# A nanobody against a Sulfolobaceae UspA domain protein

Target, a UspA domain protein from Sulfolobaceae: MYKKLLVGYDGSEQARKALLHAIQLAKLHSSKVVAVEAIDSDHFVIEGYYREDHVKIKERIMAHTEDIKRISHEHGIDVEFKVARGPPDQVISKFAEEEDVDLIVLGTRGFKGLKKVFLGSVSSSVAERTKRPVLVVK

Starting nanobody (VHH): QLQLVESGGGLVQAGGSLRLSCTASGSTMQMGWFRQGPGKEREFVASIDWLGDSTYYADSVKGRFTISRDNAKNTLYLQMNSLKSEDTAVYYCAANRFWSTRPYFDHWGKGTRVTVSS

Predicted starting complex, target first:
């Protein structure tokens, strides 16, 4: 049975949909829900390495923290939020293995919102990397 | 499994300086230094956030020690100046892989010994 659910989160609408589905599963199975966000190093290279860039990244993470707290309150399910540096597919897959996650829940699109793609690059790469069940939410 | 390896410890005269390094086997979020003196409990020395721009120091080392990190090398540093005999301890590198609102340091190095002589 599902004891621990992992959600890939980036603040996008698709990630929010994935989180809401995980919450419904958690209500049915009394599951723990953990949302994980990756800080990709490519973002630093594009924007440079300045103090203002660090402030924006921290503000984004704090905004995502508040968003998840609000969703957790609204649905009555505690959702942990964790952040790591690295490519999203690697961060998600490694967390799932290290924390013995029962199900990985992802949106169909990544940060870019490529609507023409059936599976986003993150969700398809995660599915290739892990033997754990993956649920992709449209 | 994340591994942390300290280096740079040694014998130094009071008033001297020493630089500690800690290399992590992978990416980390928060990192810090702790120390344990003879017959004492392990105590916090300094910590640094994942971006390298937020630092915190124990009062006993403020103004003398500087923590920094190089994320490209997965390496943490502690520059120790104006060393005192009270700074004699085994210094431990600590880290977490994941930032959260309730962070713990859950990975530890084996430590490097610093001895400050009179």
């Amino acid at each position: 049975m599902y004891k621990k659910l992992l959600v890939g989160y980036d603040g996008s609408e698709q990630a929010r949909k994935a989180l809401l589905h995980a919450i419904q599963l958690a209500k049915l199975h009394s599951s723990k829900v953990v949302a994980v966000e990756a800080i990709d190093s490519d973002h630093f290279v594009i924007e440079g390495y300045y103090r203002e860039d660090h402030v924006k990244i921290k503000e984004r993470i704090m905004a995502h923290t508040e968003d998840i707290k609000r969703i957790s309150h609204e649905h009555g399910i505690d959702v942990e939020f964790k952040v790591a540096r690295g490519p999203p597919d690697q961060v998600i897959s490694k967390f799932a293995e290290e924390e013995d996650v029962d199900l990985i829940v992802l949106g169909t699109r990544g940060f870019k919102g490529l609507k023409k793609v059936f599976l986003g690059s993150v969700s398809s790469s995660v599915a290739e990397r892990t033997k754990r069940p993956v649920l992709v939410v449209k | 499994q994340l591994q942390l390896v300290e280096s740079g410890g040694g014998l130094v005269q009071a008033g001297g300086s020493l630089r500690l390094s800690c290399t992590a086997s992978g990416s980390t979020m928060q990192m810090g230094w702790f120390r344990q003196g003879p017959g004492k409990e392990r105590e916090f020395v300094a910590s640094i956030d994942w971006l390298g721009d937020s630092t915190y120091y124990a009062d006993s080392v403020k103004g003398r020690f500087t923590i920094s990190r190089d994320n490209a090398k997965n390496t943490l540093y502690l520059q120790m100046n104006s060393l005192k005999s009270e700074d004699t301890a085994v210094y431990y590198c600590a880290a977490n892989r994941f930032w959260s609102t309730r962070p713990y340091f859950d990975h530890w190095g084996k430590g490097t010994r610093v001895t400050v002589s009179s």

The target's site centers on a strand running from Glu80 to Arg85, with Ile39 on another strand nearby. One helix contributes Lys58, Ile61 and Met62, and another contributes Lys94 and Phe95. Numbering is sequential along each chain and follows no antibody scheme.

All structures and outcomes here are computed, and none has been checked by experiment. Each mutant is made from the running best, initially the starting nanobody, and compared with it.

## The central strand and the Lys58 helix

The first mutant has aspartate in place of Thr28 and methionine in place of Trp99, and is predicted to impair binding severely. In the starting binder, Thr28 makes a backbone hydrogen bond to target Arg85. Trp99 lies against target Ile61, Met62 and Val83, and pairs its backbone with that of Val83. The mutant cannot be placed reliably on the target. Losing the broad indole ring is a plausible cause, but the two mutations cannot be separated.

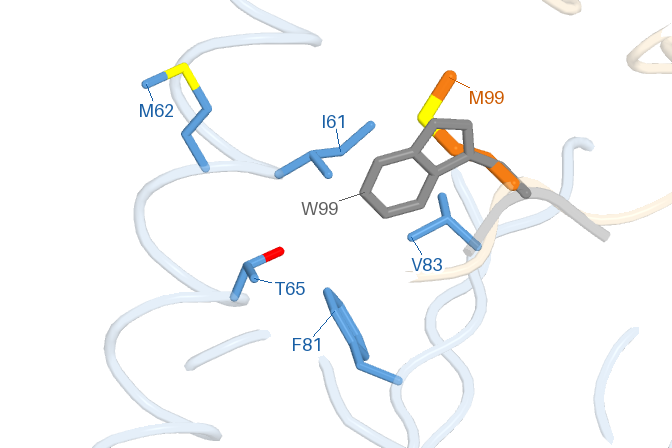
Methionine in place of binder Trp99 near target Ile61, Met62 and Val83, with the old side chain gray, the new one orange and target residues blue. The close-ups each come from a single predicted structure, whose polar contacts are dashed; the text goes by what most predictions agree on, which may be fewer bonds.

Glycine in place of Met29, together with tyrosine in place of Asp49, is computed to be highly unfavorable. Binder Met29 covers target Val83, Ala84 and Arg85, while Asp49 forms a salt bridge with target Lys58. Glycine removes the packing side chain and tyrosine removes the charge. Either could explain why no convincing complex emerges.

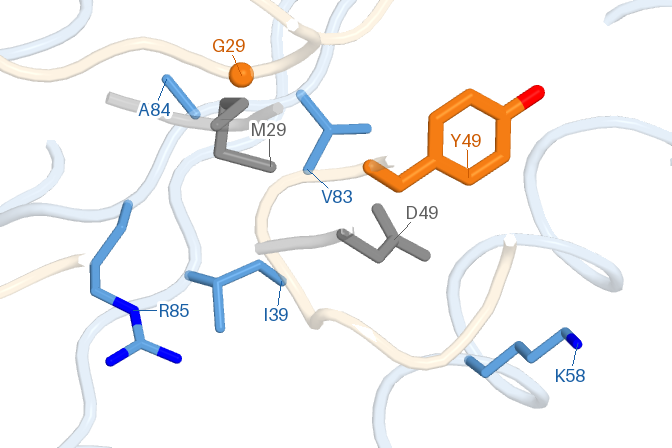
Glycine in place of binder Met29 and tyrosine in place of Asp49, with target Lys58, Val83, Ala84 and Arg85.

With proline in place of Trp50, the binder is far inferior by the score. The tryptophan rests on target Ile39, and the mutant has no dependable binding mode. Proline offers much less nonpolar surface and also restricts the backbone, so packing or loop shape may suffer.

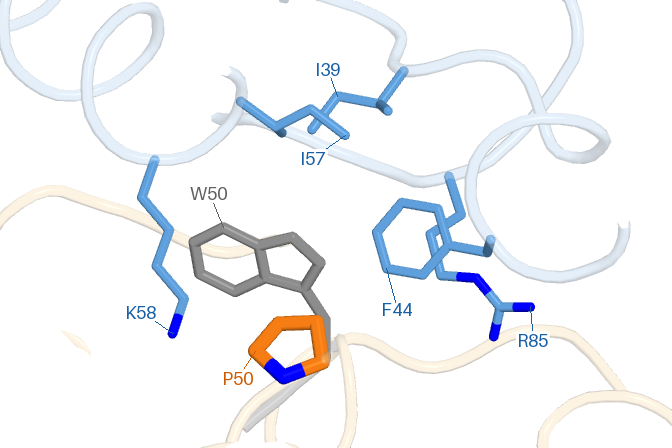
Proline in place of binder Trp50, with target Ile39, Phe44 and Lys58.

## The patches around Lys94 and His54

Glutamine in place of Arg97 is predicted to leave binding about the same. Binder Arg97 has mixed surroundings: it forms a salt bridge with target Glu98 but sits near the positive charge of target Lys94. Glutamine only grazes this patch, so the lost attraction and the relieved repulsion may cancel. A hydrogen bond from binder Asp53 to target His54 also disappears. The mutation is not kept.

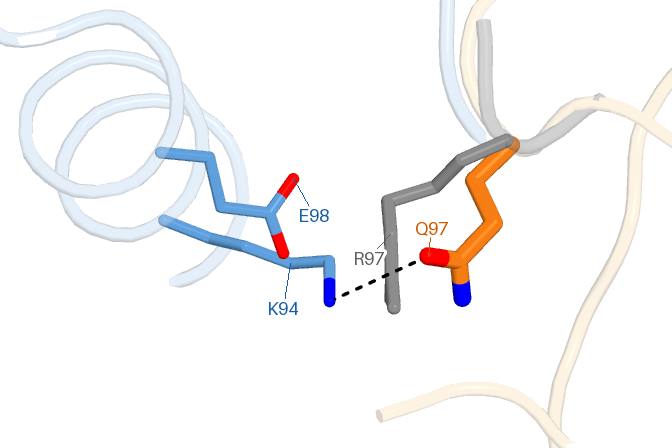
Glutamine in place of binder Arg97, with target Lys94 and Glu98.

Aspartate in place of Arg97 is computed to be strongly unfavorable. The charge reversal gives up the salt bridge to target Glu98 and could repel that residue, although it could also attract target Lys94. With no trustworthy placement for this mutant, contacts cannot settle the cause.

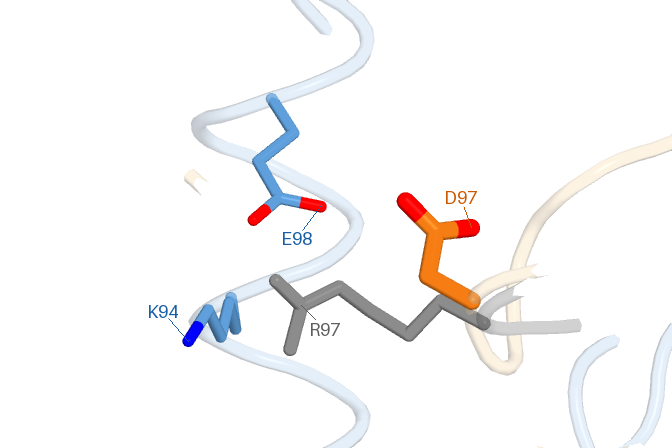
Aspartate in place of binder Arg97, laid onto the earlier design's pose, with target Lys94 and Glu98.

A mutant with valine in place of Leu51 is roughly level by the score. Leucine touches target Phe44, His54 and Lys58, and the shorter valine no longer reaches Phe44. Binder Trp50 gains contact with target Lys58, while Asp53 loses its hydrogen bond to target His54. The Phe44 contact therefore seems dispensable. Leucine stays.

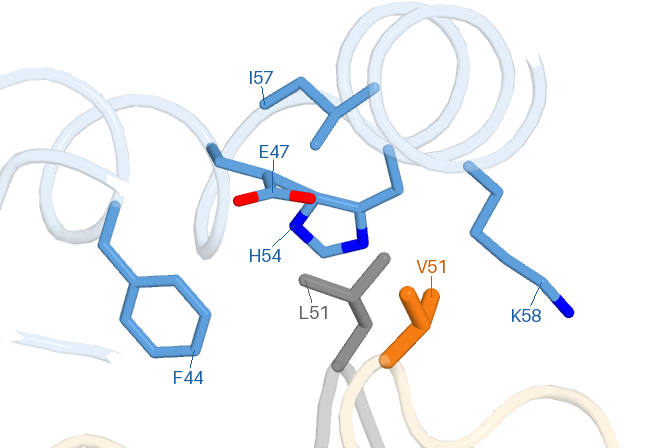
Valine in place of binder Leu51, with target Phe44, His54 and Lys58.

Methionine in place of both Arg97 and Phe98 is predicted to impair binding. Binder Met97 makes only glancing contact and lacks the salt bridge to target Glu98. Met98 retains the phenylalanine's contacts with target Lys82, Ala84 and Phe95 and adds Val36, while the bond from binder Asp53 to target His54 is lost again. A flexible chain may fill this patch less well than a ring, though neither mutation is tested alone.

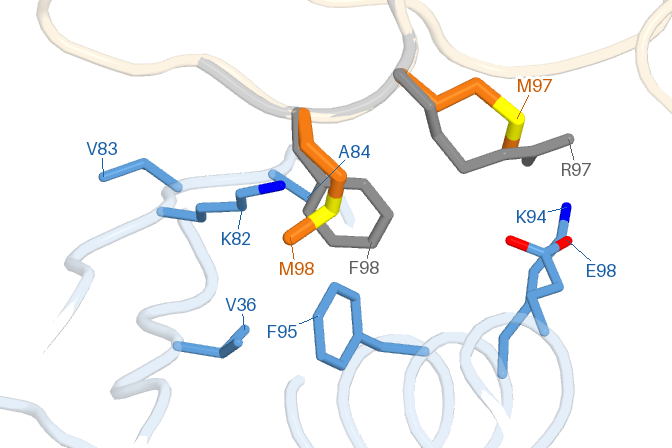
Methionine in place of binder Arg97 and Phe98, with target Lys82, Ala84, Lys94 and Phe95.

Combining leucine in place of Arg97 with phenylalanine in place of Trp99 gives a mutant that is far inferior by the score. It finds no well-defined position on the target. Since glutamine is tolerated at binder position 97, suspicion falls on the smaller ring at 99, where tryptophan spans target Ile61, Met62 and Val83. The leucine may still contribute.

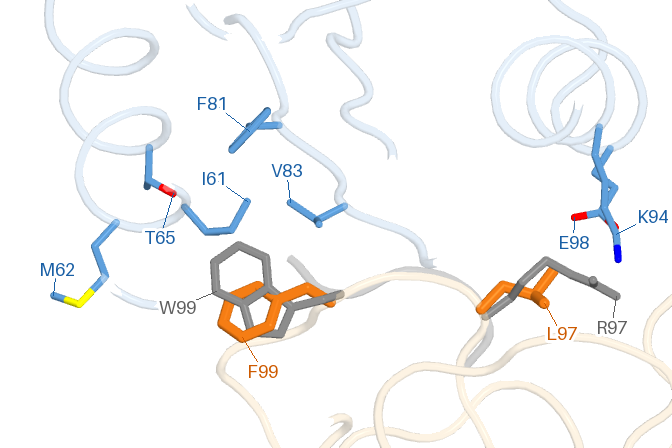
Leucine in place of binder Arg97 and phenylalanine in place of Trp99, with target Ile61, Met62, Val83, Lys94 and Glu98.

Tyrosine in place of Phe98, along with threonine in place of Tyr104, is predicted to improve binding. Binder Tyr98 keeps an aromatic ring against target Lys82, Ala84 and Phe95 and adds a hydrogen bond to target Glu98, presumably through its hydroxyl. Binder position 104 has no consistent contact before or after. The new bond is an appealing explanation, but threonine could act indirectly through loop shape. Both mutations enter the running best.

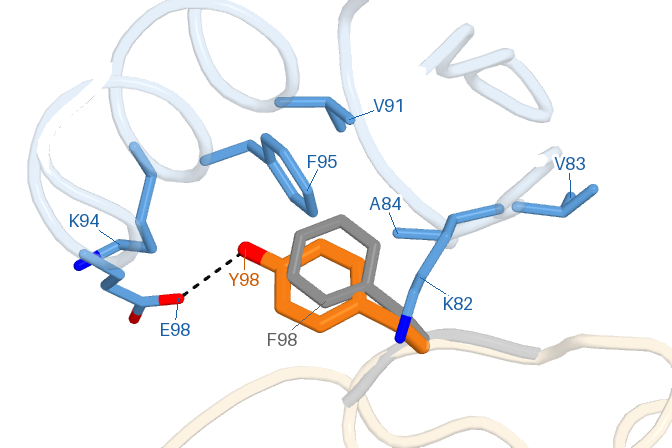
Tyrosine in place of binder Phe98, with target Lys82, Ala84, Phe95 and Glu98.

## The helix face at Ile61 and Met62

Histidine in place of Gly52 is computed to be favorable. Glycine makes no lasting contact, whereas the histidine lies against target Met62. Its neighbors also resettle: binder Trp50 gains a backbone hydrogen bond to target Lys58, and both Trp50 and Leu51 reach target Ile61.

In exchange, binder Asp49 loses its salt bridge with Lys58 and Leu51 leaves target His54. Binder Arg69 also ceases to sit near the similarly charged target Arg85. A closer fit along the helix probably outweighs the losses, and His52 is carried forward.

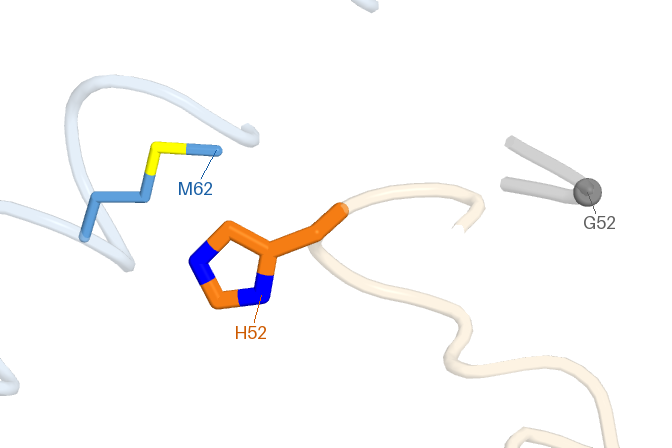
Histidine in place of binder Gly52, with the old binder laid onto the new pose beside target Met62.

Tyrosine in place of Leu51 is predicted to impair binding greatly. In the running best, leucine fits against target Lys58, Ile61 and Met62, of which tyrosine retains only Lys58. Binder Trp50 also loses its hold on Lys58 and Ile61, suggesting that the larger ring displaces this loop from the helix. Contacts gained by binder residues 97 to 99 do not appear to compensate.

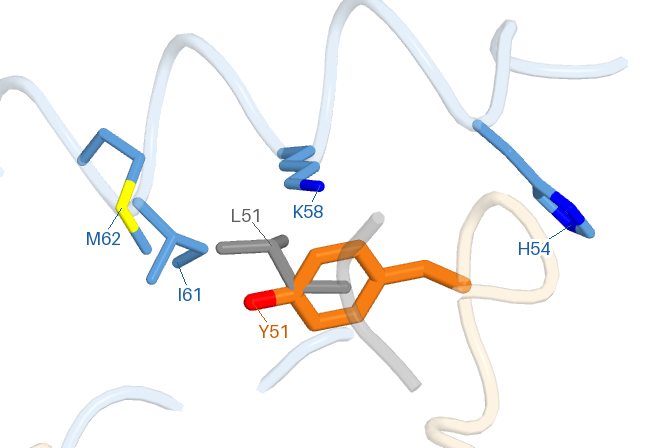
Tyrosine in place of binder Leu51, with the old binder laid onto the new pose beside target Lys58, Ile61 and Met62.

## The strand edge and the Lys94 helix

With tyrosine in place of Ser100, the mutant is far inferior by the score. Serine hydrogen-bonds to target Glu80 and touches Lys82, and tyrosine keeps only the Lys82 contact. Binder Trp50 shifts from target Lys58 and Ile61 toward His54 and Arg85. Extra bulk at the strand may thus disturb how the whole binder sits.

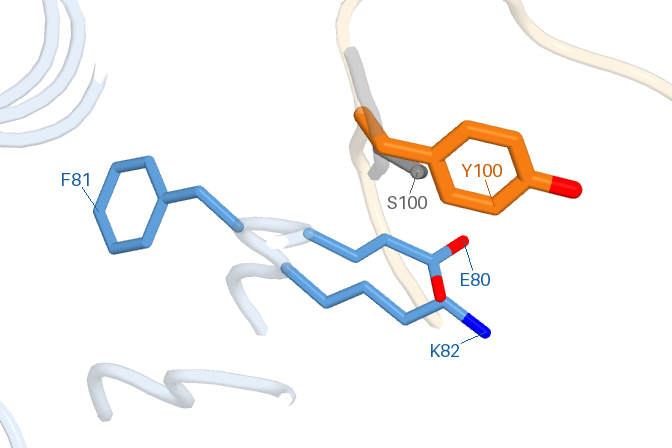
Tyrosine in place of binder Ser100, with target Glu80, Phe81 and Lys82.

The pairing of aspartate in place of Met29 and tyrosine in place of Trp99 is computed to be very unfavorable. Both original residues lean on target Val83, and Trp99 also bonds to its backbone. No reliable complex is predicted for the mutant. A charge beside nonpolar surface and a smaller, more polar ring are both possible causes.

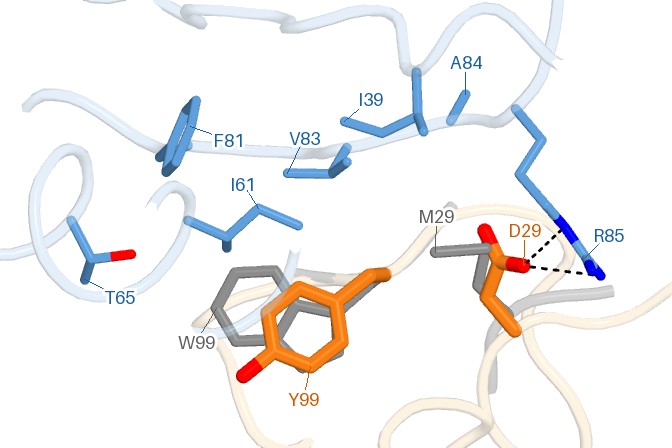
Aspartate in place of binder Met29 and tyrosine in place of Trp99, with target Phe81, Val83 and Arg85.

Leucine in place of Trp99, on its own, is predicted to impair binding sharply. The backbone hydrogen bond with target Val83 survives, but the packing against that residue is gone. Binder Trp50 again leaves target Lys58 and Ile61 and meets Arg85. Backbone pairing alone seems insufficient, and the indole may help seat the rest of the interface.

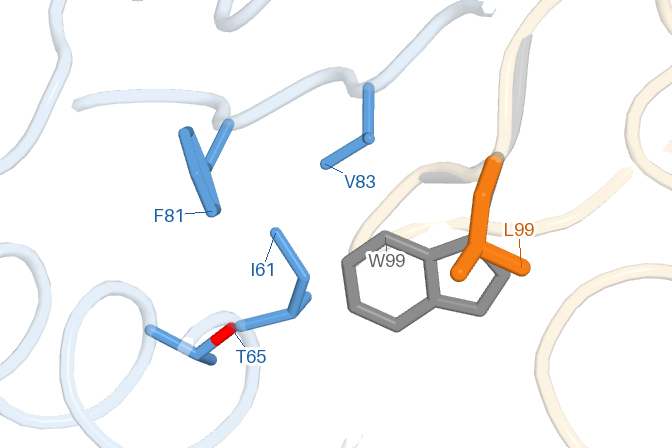
Leucine in place of binder Trp99, with target Ile61, Thr65, Phe81 and Val83.

Aspartate in place of Arg97, made on the current running best, is superior by the score and is kept. Arginine attracts target Glu98 while facing the like charge of Lys94, whereas aspartate forms a salt bridge with Lys94. Binder Thr101 also gains contact with target Phe81. The same mutation is computed to be strongly unfavorable in the starting nanobody, so its effect depends on the background. His52, Tyr98 and Thr104, singly or together, may position the loop so that the short acid can reach the lysine.

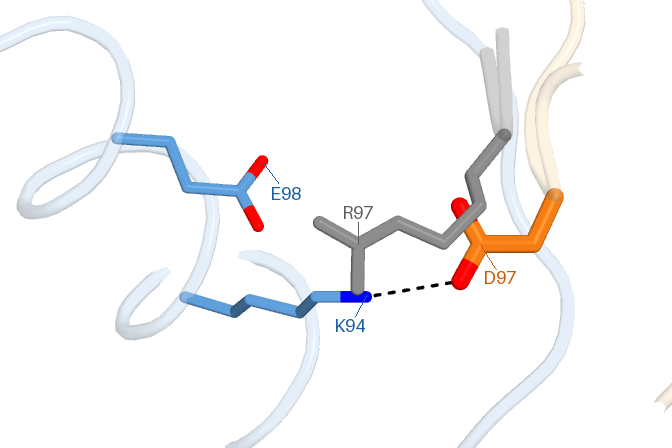
Aspartate in place of binder Arg97, with target Lys94 and Glu98.

## The whole interface

The best design overall: QLQLVESGGGLVQAGGSLRLSCTASGSTMQMGWFRQGPGKEREFVASIDWLHDSTYYADSVKGRFTISRDNAKNTLYLQMNSLKSEDTAVYYCAANDYWSTRPTFDHWGKGTRVTVSS

It carries His52, Asp97, Tyr98 and Thr104. It is far superior to the starting nanobody by the score, and its interface is predicted with confidence.

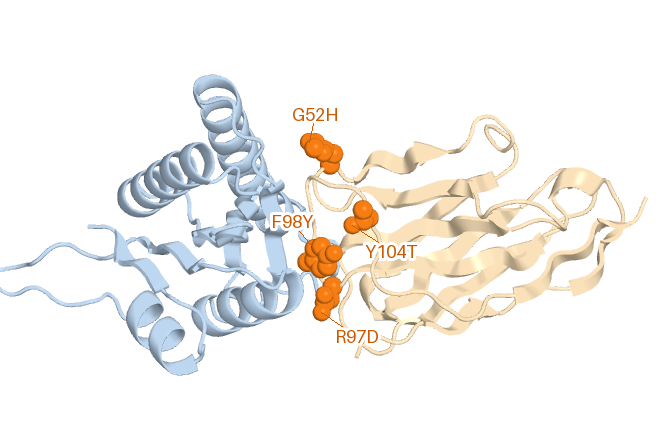
The whole final complex, with the target pale blue, the binder pale orange and side chains that differ from the start as orange spheres.

The predictions favor a binder that holds the central strand and the Lys58 helix together. On the strand, binder Trp99 and Thr101 pair their backbones with target Val83 and Phe81, while the small, polar Ser100 and the positive Arg102 engage target Glu80. Binder Met29 covers target Arg85, and an aromatic ring at 98 suits target Lys82, Ala84 and Phe95. The Tyr98 hydrogen bond to target Glu98 is absent from the final model, so the ring's packing looks the more constant feature.

Along the helix, the favored binder residues are tryptophan at 50, a modest aliphatic side chain at 51 and histidine at 52, with Asp53 pairing with target Lys58. Aspartate at 97 is favored against target Lys94, but only in the later background.

The predictions argue against bulky tyrosine at binder positions 51 and 100, proline at 50, and every tested replacement of Trp99. Glycine and aspartate at 29 are also suspect, although each appears only alongside another mutation.